Nanobody design against a Rhizobium head-tail adaptor protein

The target is the head-tail adaptor protein of an unclassified Rhizobium, possibly just one domain of it.

Target sequence: MRTDTIDPGRMTARMELEMPVDMPDGQGGTSRAFAAAGALWTLIEPRVALIAERRDETVVDVEHDVWIRHRADIAPGMRFRKGTRLFAILSAFDPDETRRYLVCRCREARS

Starting binder, a nanobody numbered sequentially along its chain: EVQLVESGGGLVQPGGSLRLSCAASGRTSSILSVGWFRQAPGQEREFVALITWSEGTTDYSDSAKGRFTISRDNAKNTVYLQMNSLKPEDTGVYFCAARLRGGVALSYWGQGTQVTVSS

The two are predicted to dock like this:
Amino acid sequence: MRTDTIDPGRMTARMELEMPVDMPDGQGGTSRAFAAAGALWTLIEPRVALIAERRDETVVDVEHDVWIRHRADIAPGMRFRKGTRLFAILSAFDPDETRRYLVCRCREARS
Amino acid sequence: EVQLVESGGGLVQPGGSLRLSCAASGRTSSILSVGWFRQAPGQEREFVALITWSEGTTDYSDSAKGRFTISRDNAKNTVYLQMNSLKPEDTGVYFCAARLRGGVALSYWGQGTQVTVSS
Repeated sequence: MRTDTIDPGRMTARMELEMPVDMPDGQGGTSRAFAAAGALWTLIEPRVALIAERRDETVVDVEHDVWIRHRADIAPGMRFRKGTRLFAILSAFDPDETRRYLVCRCREARS
Repeated sequence: EVQLVESGGGLVQPGGSLRLSCAASGRTSSILSVGWFRQAPGQEREFVALITWSEGTTDYSDSAKGRFTISRDNAKNTVYLQMNSLKPEDTGVYFCAARLRGGVALSYWGQGTQVTVSS
């Protein structure tokens, strides 16, 4: 039996949700951009730093669990922004199936 | 697939109000969210407001907060944008866009309605 619970008062990180938008390009195709889709209060819990080598560079990716109030429109492909930091949403789930919260597993690429 | 048609644009003086409508038809039961965007000449489209279809959760850009209200009437398959205290910088073509079940992006666009705020 798990004894951990989320304290809503710990949702003190202000982030912007960004949604992908497929813009018509005027030539019969589309291009993808991201638009801010409002701000929300979150709890950011770091998980594990991932260190990888890409194109002869060392890249550090950090995974976070980002807790938000439940909403049905969150999906992989969206991202959170906090200033210059971007958190790609990899998955989201309702941790206790009560539709109160959503835990978004996110990856932040550090430059 | 879904079709979106905007209406309610026009010419208005600064400080005035307009109510835009975005009427949806087709596979409207698949709609997850609808957003309003605007585009001034020579500029990129910018986000104005978003509403989720089922829960009615709203989000606004900084420029829209306190002046604009997005709402929905799911029985009429219509999303509204009430715009108050309009300023000349609100001038542009206003588009609605929808995200459908099975996709992550706002991908289905209307053709837009012109809003002009000028004295």

Binding has not been measured, and every structure and effect described here is a computed prediction.

1. What does Ala105Asp+Ser107His do in the binder's CDR3? Result: The predicted effect is strongly negative. In the starting design, Ala105 rests against target Pro20, and Ser107 hydrogen-bonds to target Asp22. The variant cannot be placed reliably on the target. A carboxylate may be poorly suited to the nonpolar proline ring, but this round cannot separate the two mutations. The starting design remains the working design.

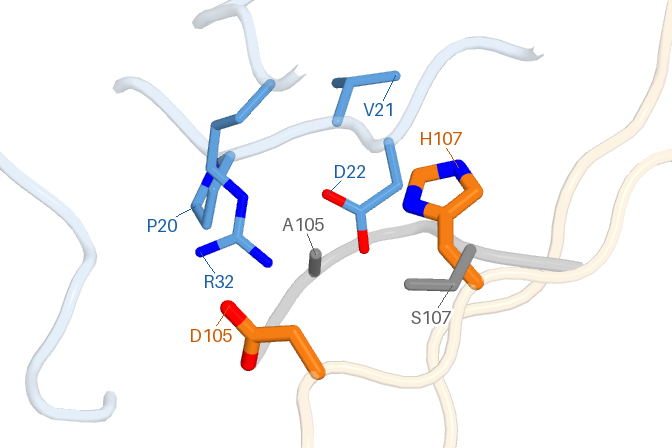
Ala105Asp+Ser107His, overlaid on the earlier pose near target Pro20 and Asp22, with old side chains gray, new ones orange and target residues blue. Throughout, dashed lines are the polar contacts of just the one model drawn; the discussion ignores those that don't recur across predictions.

2. How does Trp53Leu+Glu55Asp, in CDR2, fare together with Gly103Asp, in CDR3? Result: The predicted effect is positive. Binder Glu55 lies against target Arg71 and forms a salt bridge with target Arg99. The shorter Asp55 instead touches target Ala72 and hydrogen-bonds to its backbone. Binder positions 53 and 103 make no lasting contact before or after, and binder Asp59 now sits near the like charge of target Asp73. The backbone bond may help, though credit belongs to the set. All three mutations enter the working design.

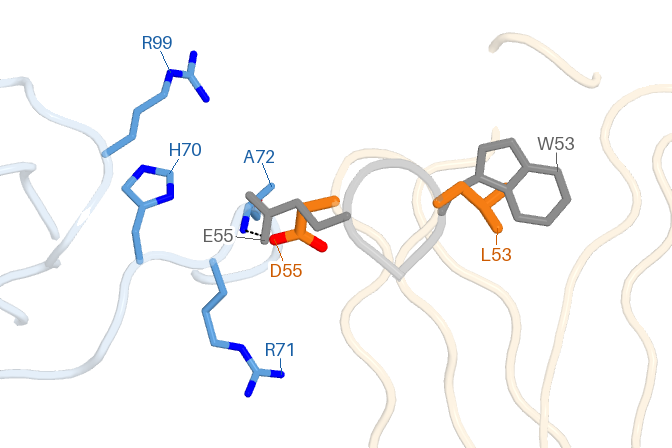
Trp53Leu+Glu55Asp beside target Arg71, Ala72 and Arg99.

3. What follows from Ser54Asn in CDR2? Result: The mutation has a negative predicted effect. Binder Ser54 only grazes target Ala72, and the larger asparagine does the same. The contacts do not explain the decline, and serine stays.

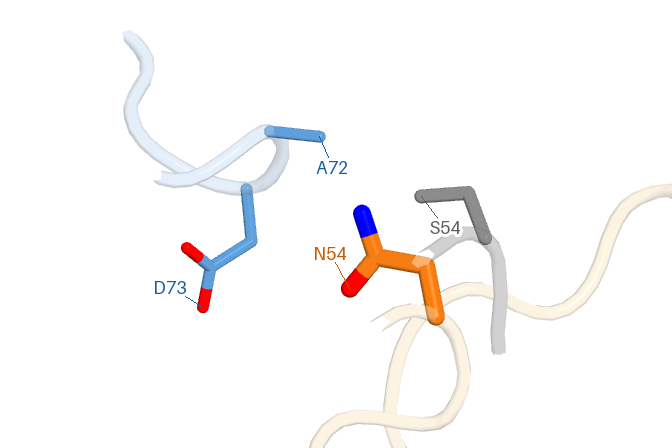
Ser54Asn near target Ala72 and Asp73.

4. What happens with Leu50Val+Thr52Asn in CDR2 and Val104Ile in CDR3? Result: The predicted effect is large and negative. In the working design, binder Leu50 meets target Met19, Thr52 meets target Asp73, and Val104 fits against target Pro20 and Gly77. No dependable complex emerges for the variant. Valine shortens the reach toward Met19, asparagine changes the shape beside Asp73, and isoleucine adds bulk by Pro20. Any of these could be responsible, and none is kept.

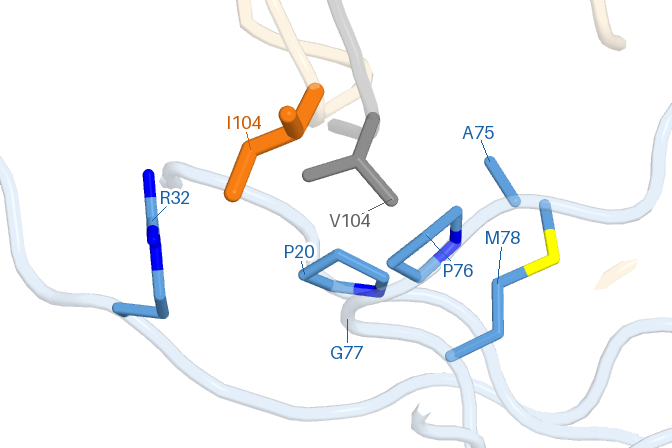
Val104Ile near target Pro20, Pro76, Gly77 and Met78.

5. How does the design respond to Leu32Met in CDR1? Result: Here the predicted effect is negative. Neither side chain stays in contact with the target. Elsewhere, binder Asp55 loses its hydrogen bond to the backbone of target Ala72, and binder Arg99 loses its bond to the backbone of target Asp73. Leucine may therefore act indirectly, supporting the binder loops that face this part of the target. It is retained.

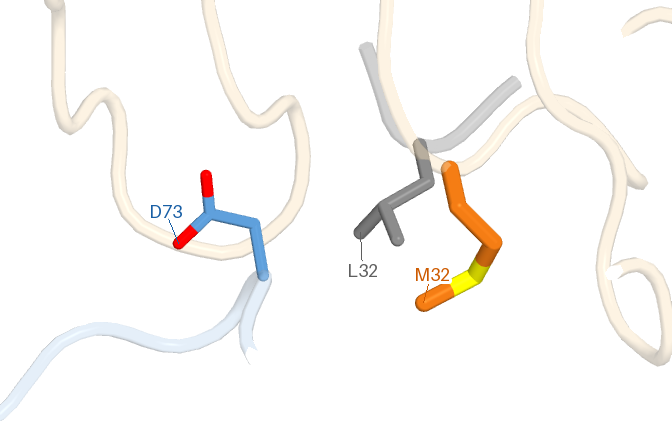
Leu32Met near target Asp73.

6. What does Ala105Trp do in CDR3? Result: A strongly negative effect is predicted. The methyl group of binder Ala105 touches target Pro20, whereas the tryptophan variant has no reliable position on the target. Next door, binder Leu106 makes backbone-to-backbone hydrogen bonds with target Pro20 and Asp22. Such pairing holds the chains close together, so there is probably little room for an indole ring. Alanine stays.

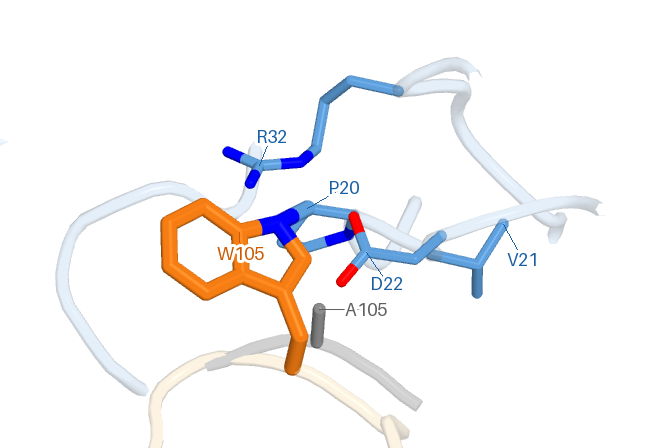
Ala105Trp near target Pro20, Val21, Asp22 and Arg32.

7. What comes of Thr52Lys+Ser54Gly in CDR2 with Arg99Tyr in CDR3? Result: The predicted effect is negative, by a wide margin. Before the change, binder Thr52 touches target Asp73, Ser54 brushes target Ala72, and binder Arg99 hydrogen-bonds to the Asp73 backbone. Afterward, the binding arrangement is too uncertain to read. Tyrosine may be unable to replace the guanidinium group as a donor, and glycine may loosen CDR2. Placing lysine near an aspartate does not rescue the combination, which is dropped.

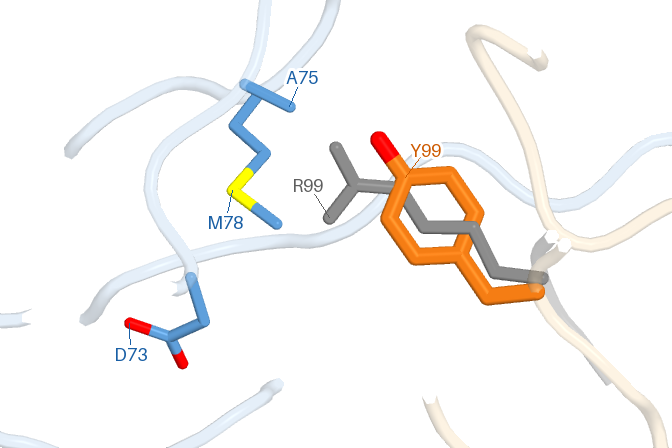
Binder Arg99Tyr near target Asp73, Ala75 and Met78.

8. How does Leu50Tyr+Ser54Leu fare in CDR2? Result: For this pair the predicted effect is negative. Binder Tyr50 keeps leucine's contact with target Met19, reaches target Ala37 and hydrogen-bonds to target Asp73. Leu54 sits more firmly against target Ala72 than serine does. However, binder Phe47 leaves Ala37. Binder Asp59 moves away from Asp73, gives up its salt bridge with target Arg71, and bonds to the backbone of target Gly38. The new contacts seem to displace more useful ones, and the working design is unchanged.

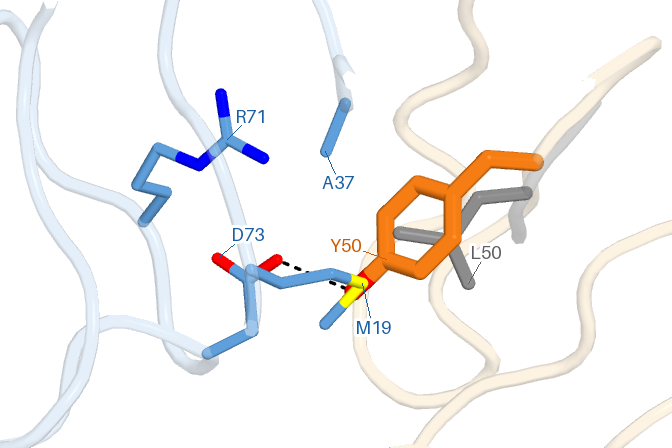
Leu50Tyr near target Met19, Ala37, Arg71 and Asp73.

9. What does Thr58Arg do in CDR2? Result: Its predicted effect is positive. Neither threonine nor arginine makes a persistent contact with the target, so the contacts offer no explanation. An influence on the binder's own conformation or overall charge is possible. Arg58 joins the working design.

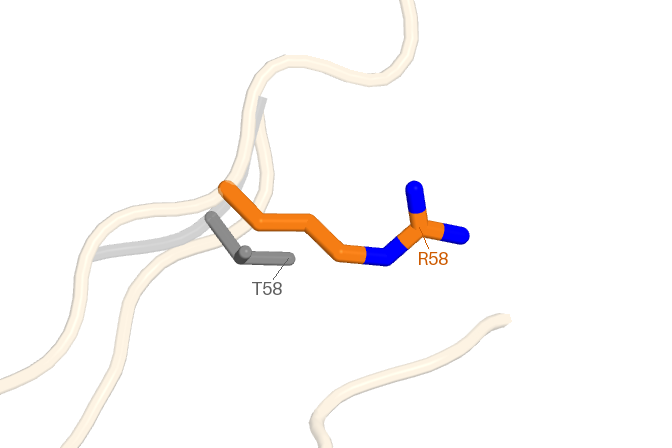
Thr58Arg, with no target residue close enough to draw.

10. What happens with Val104Phe+Ser107Gly in CDR3? Result: The pair has a large negative predicted effect. Binder Val104 nestles against target Pro20 and Gly77, while phenylalanine meets target Pro76 instead. Gly107 lacks serine's hydroxyl, loses the hydrogen bond to target Asp22 and hardly reaches that residue. In CDR2, binder Asp55 also comes away from target Ala72. Both an oversized ring and a missing donor could contribute. Neither mutation is kept.

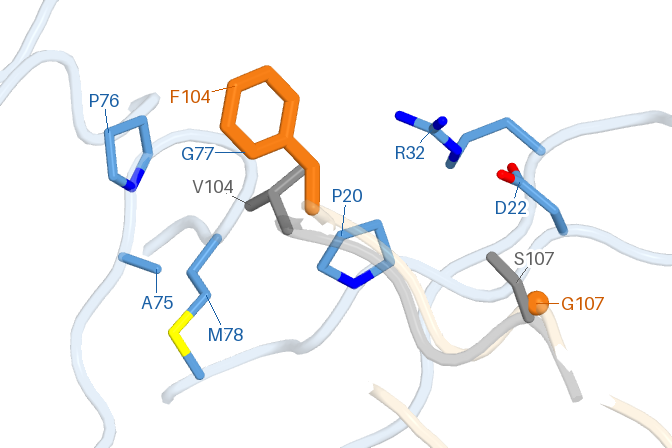
Val104Phe+Ser107Gly near target Pro20, Asp22, Pro76 and Gly77.

11. How does Thr52Val, in CDR2, fare with Ser107His, in CDR3? Result: Together they give a positive predicted effect. Valine, nearly the same shape as threonine, keeps the contact with target Asp73, and binder Leu32 now touches that residue too. Histidine preserves both the contact and the hydrogen bond that serine makes with target Asp22. The gain cannot be assigned to either mutation, but His107 is tolerated here, which points to Ala105Asp as the likelier problem in round 1. Both mutations are carried forward.

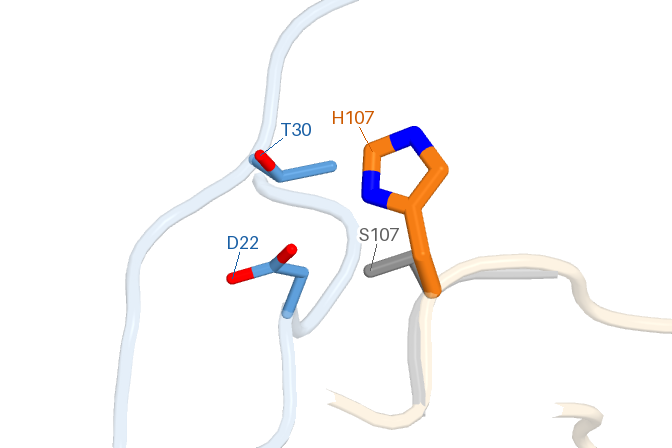
Ser107His beside target Asp22 and Thr30.

12. What follows from Ala105Met in CDR3? Result: The predicted effect is sharply negative. Methionine extends alanine's contact with target Pro20 to Val21 and Asp22, and binder Asp59 gains a contact with target Gly38. Meanwhile, binder framework residues Phe37 and Arg45 lose touch with target Val21 and Pro24, respectively, and binder Leu50 leaves target Met19. The longer side chain appears to wedge the surrounding surfaces apart, consistent with the tryptophan result. Ala105 remains.

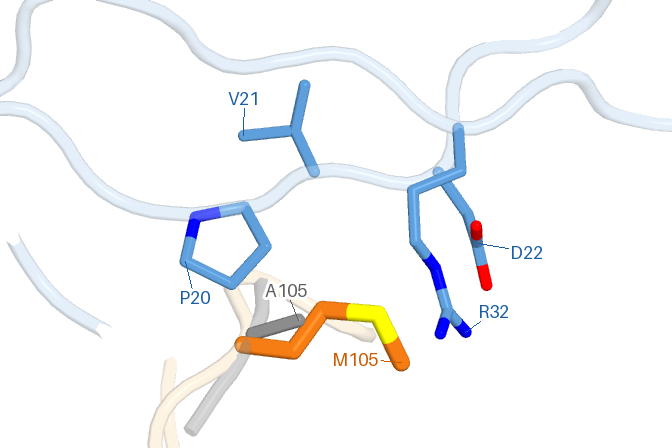
Ala105Met near target Pro20, Val21, Asp22 and Arg32.

13. What does Leu50Lys, in CDR2, do with Ala105Ser+Leu106Ser, in CDR3? Result: A large negative effect is predicted. In the working design, both leucines touch target Met19, Leu106 also covers target Val21, and Ala105 meets target Pro20. The variant yields no trustworthy complex. Each mutation puts a polar or charged group against a nonpolar surface, which plausibly explains the outcome without identifying which matters most. The set is discarded.

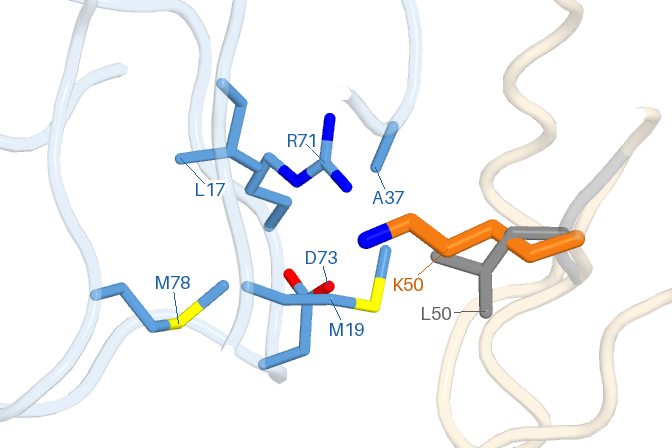
Leu50Lys, overlaid on the earlier pose near target Met19, Ala37 and Asp73.

14. How does the design respond to Asp55Glu in CDR2? Result: The predicted effect of this reversal is negative. Glutamate still touches target Ala72 and restores the salt bridge with target Arg99, but it loses aspartate's hydrogen bond to the Ala72 backbone. This single mutation supports a role for Asp55 in the gain of round 2. The short side chain's backbone bond seems more valuable here than the longer one's ion pair, and Asp55 stays.

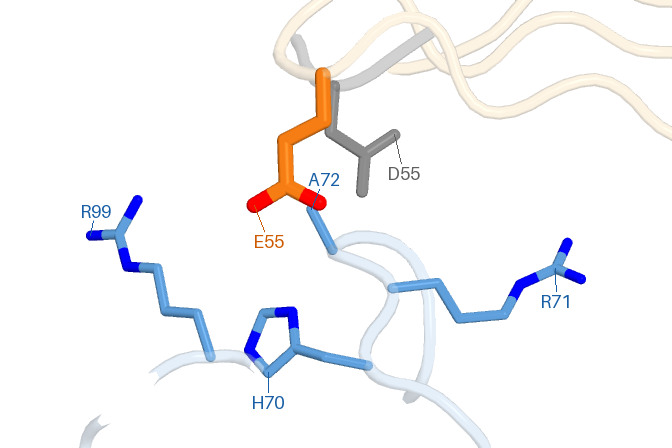
Asp55Glu near target Arg71, Ala72 and Arg99.

15. What comes of Leu32Arg, in CDR1, with Leu106Arg, in CDR3? Result: The predicted effect is strongly negative. Binder Leu32 lies against target Asp73, and Leu106 covers target Met19 and Val21 while pairing its backbone with the target strand. With the arginines, no clear binding arrangement is found. Arg32 might seem a match for Asp73, but Arg106 would bring a charge onto a hydrophobic patch, and either could disturb its loop. Both leucines are retained.

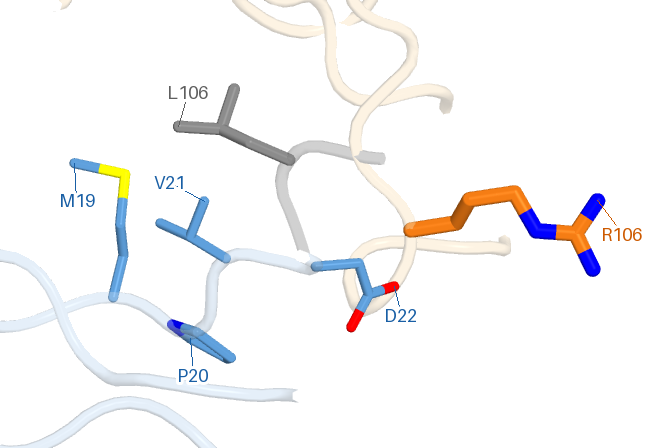
Leu106Arg, overlaid on the earlier pose near target Met19, Pro20, Val21 and Asp22.

16. How does Ala105Met+Leu106Tyr fare in CDR3? Result: This pair's predicted effect is heavily negative. Binder Met105 reaches target Val21 as well as Pro20. Tyr106 still touches target Met19 but loses leucine's Val21 contact and the backbone bonds to target Pro20 and Asp22. Binder Phe37 leaves target Val21 and Ala35, and binder Arg45 leaves target Pro24. New contacts, including a salt bridge from binder Asp62 to target Arg14, suggest a shifted binder. Met105 is already harmful alone, so tyrosine's share is unclear. Neither is adopted.

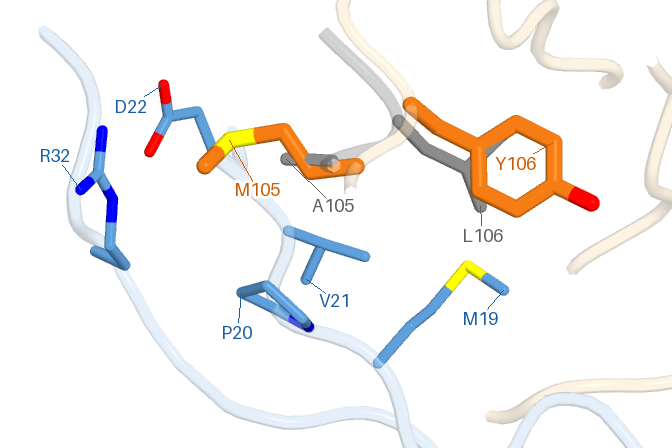
Ala105Met+Leu106Tyr near target Met19, Pro20, Val21 and Asp22.

17. What happens with Leu32Asn in CDR1 and Ala105Ile+His107Asn in CDR3? Result: The effect is predicted to be large and negative. The original side chains meet target Asp73, Pro20 and Asp22, respectively, but the variant's placement is too uncertain to show what survives. Asparagine could in principle still donate a hydrogen bond to Asp22. Branched isoleucine is a reasonable suspect, given the other results at position 105, though it is not tested alone. The working design stands.

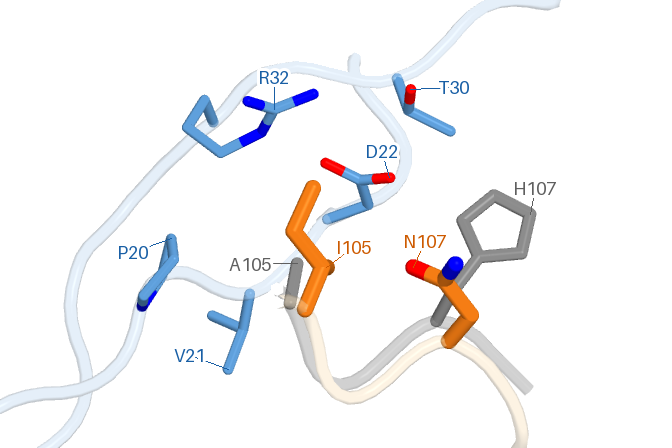
Ala105Ile+His107Asn near target Pro20, Val21 and Asp22.

18. What does Leu32His, in CDR1, do with Leu50Trp+Asp59Gln, in CDR2? Result: The three have a strongly negative predicted effect. Binder His32 gives up leucine's contact with target Asp73 and only skims target Ala72. Trp50 keeps the contact with target Met19 and adds one with Asp73. Neutral Gln59 avoids the like-charge pairing with Asp73, but it leaves target Ala37 and touches target Arg71 without a salt bridge. Binder Thr57 slips off Arg71, and binder Asp55 and Arg99 lose their bonds to the target backbone. These losses probably outweigh the gains, and the set is dropped.

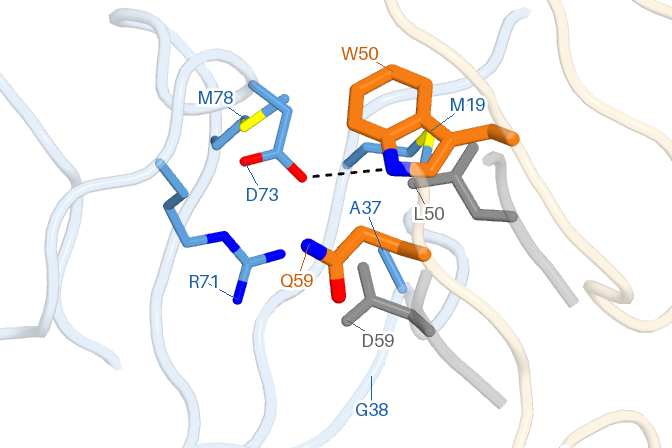
Leu50Trp+Asp59Gln near target Met19, Ala37, Arg71 and Asp73.

The best design overall comes from round 11 and carries Thr52Val+Trp53Leu+Glu55Asp+Thr58Arg+Gly103Asp+Ser107His. Relative to the start, the predicted effect is large and positive, and the interface is modelled with confidence.

Final sequence: EVQLVESGGGLVQPGGSLRLSCAASGRTSSILSVGWFRQAPGQEREFVALIVLSDGTRDYSDSAKGRFTISRDNAKNTVYLQMNSLKPEDTGVYFCAARLRGDVALHYWGQGTQVTVSS

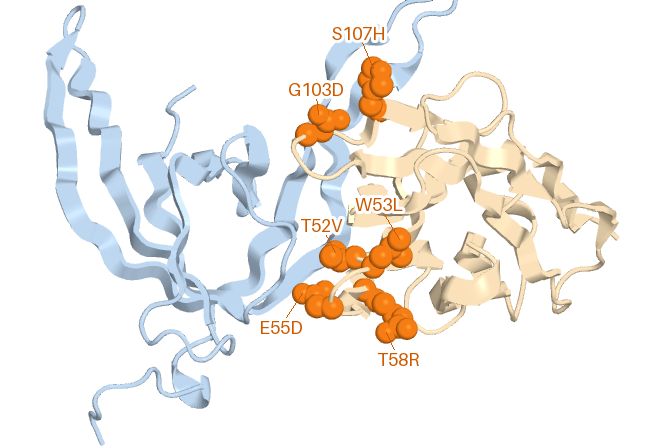
The final complex, with the target pale blue, the binder pale orange and side chains that differ from the start as orange spheres.

Along the target strand from Met19 to Pro24, the predictions favor a close, mostly nonpolar fit. Binder Leu106 pairs with the backbone and shares target Met19 with binder Leu50. Compact Val104 and tiny Ala105 suit target Pro20, and a hydrogen-bonding side chain such as His107 suits target Asp22. Binder framework residues Phe37, Arg45, Phe47 and Trp109, never mutated here, cover this strand and target Ala35 to Ala37.

At the target loop from Arg71 to Asp73, the predictions favor binder Asp55 and Arg99 bonding to the backbone, acidic Asp59 pairing with Arg71, and aliphatic Leu32 and Val52 against Asp73. Binder Ser54 and Arg58 are also preferred, for reasons the contacts do not reveal.

The predictions most clearly disfavor bulk at binder position 105. They also disfavor lengthening Asp55 and, on evidence from combined mutations, putting charged or aromatic side chains at binder positions 50 and 106. Added contacts tend not to pay when they displace the backbone bonds or the nonpolar contacts already in place.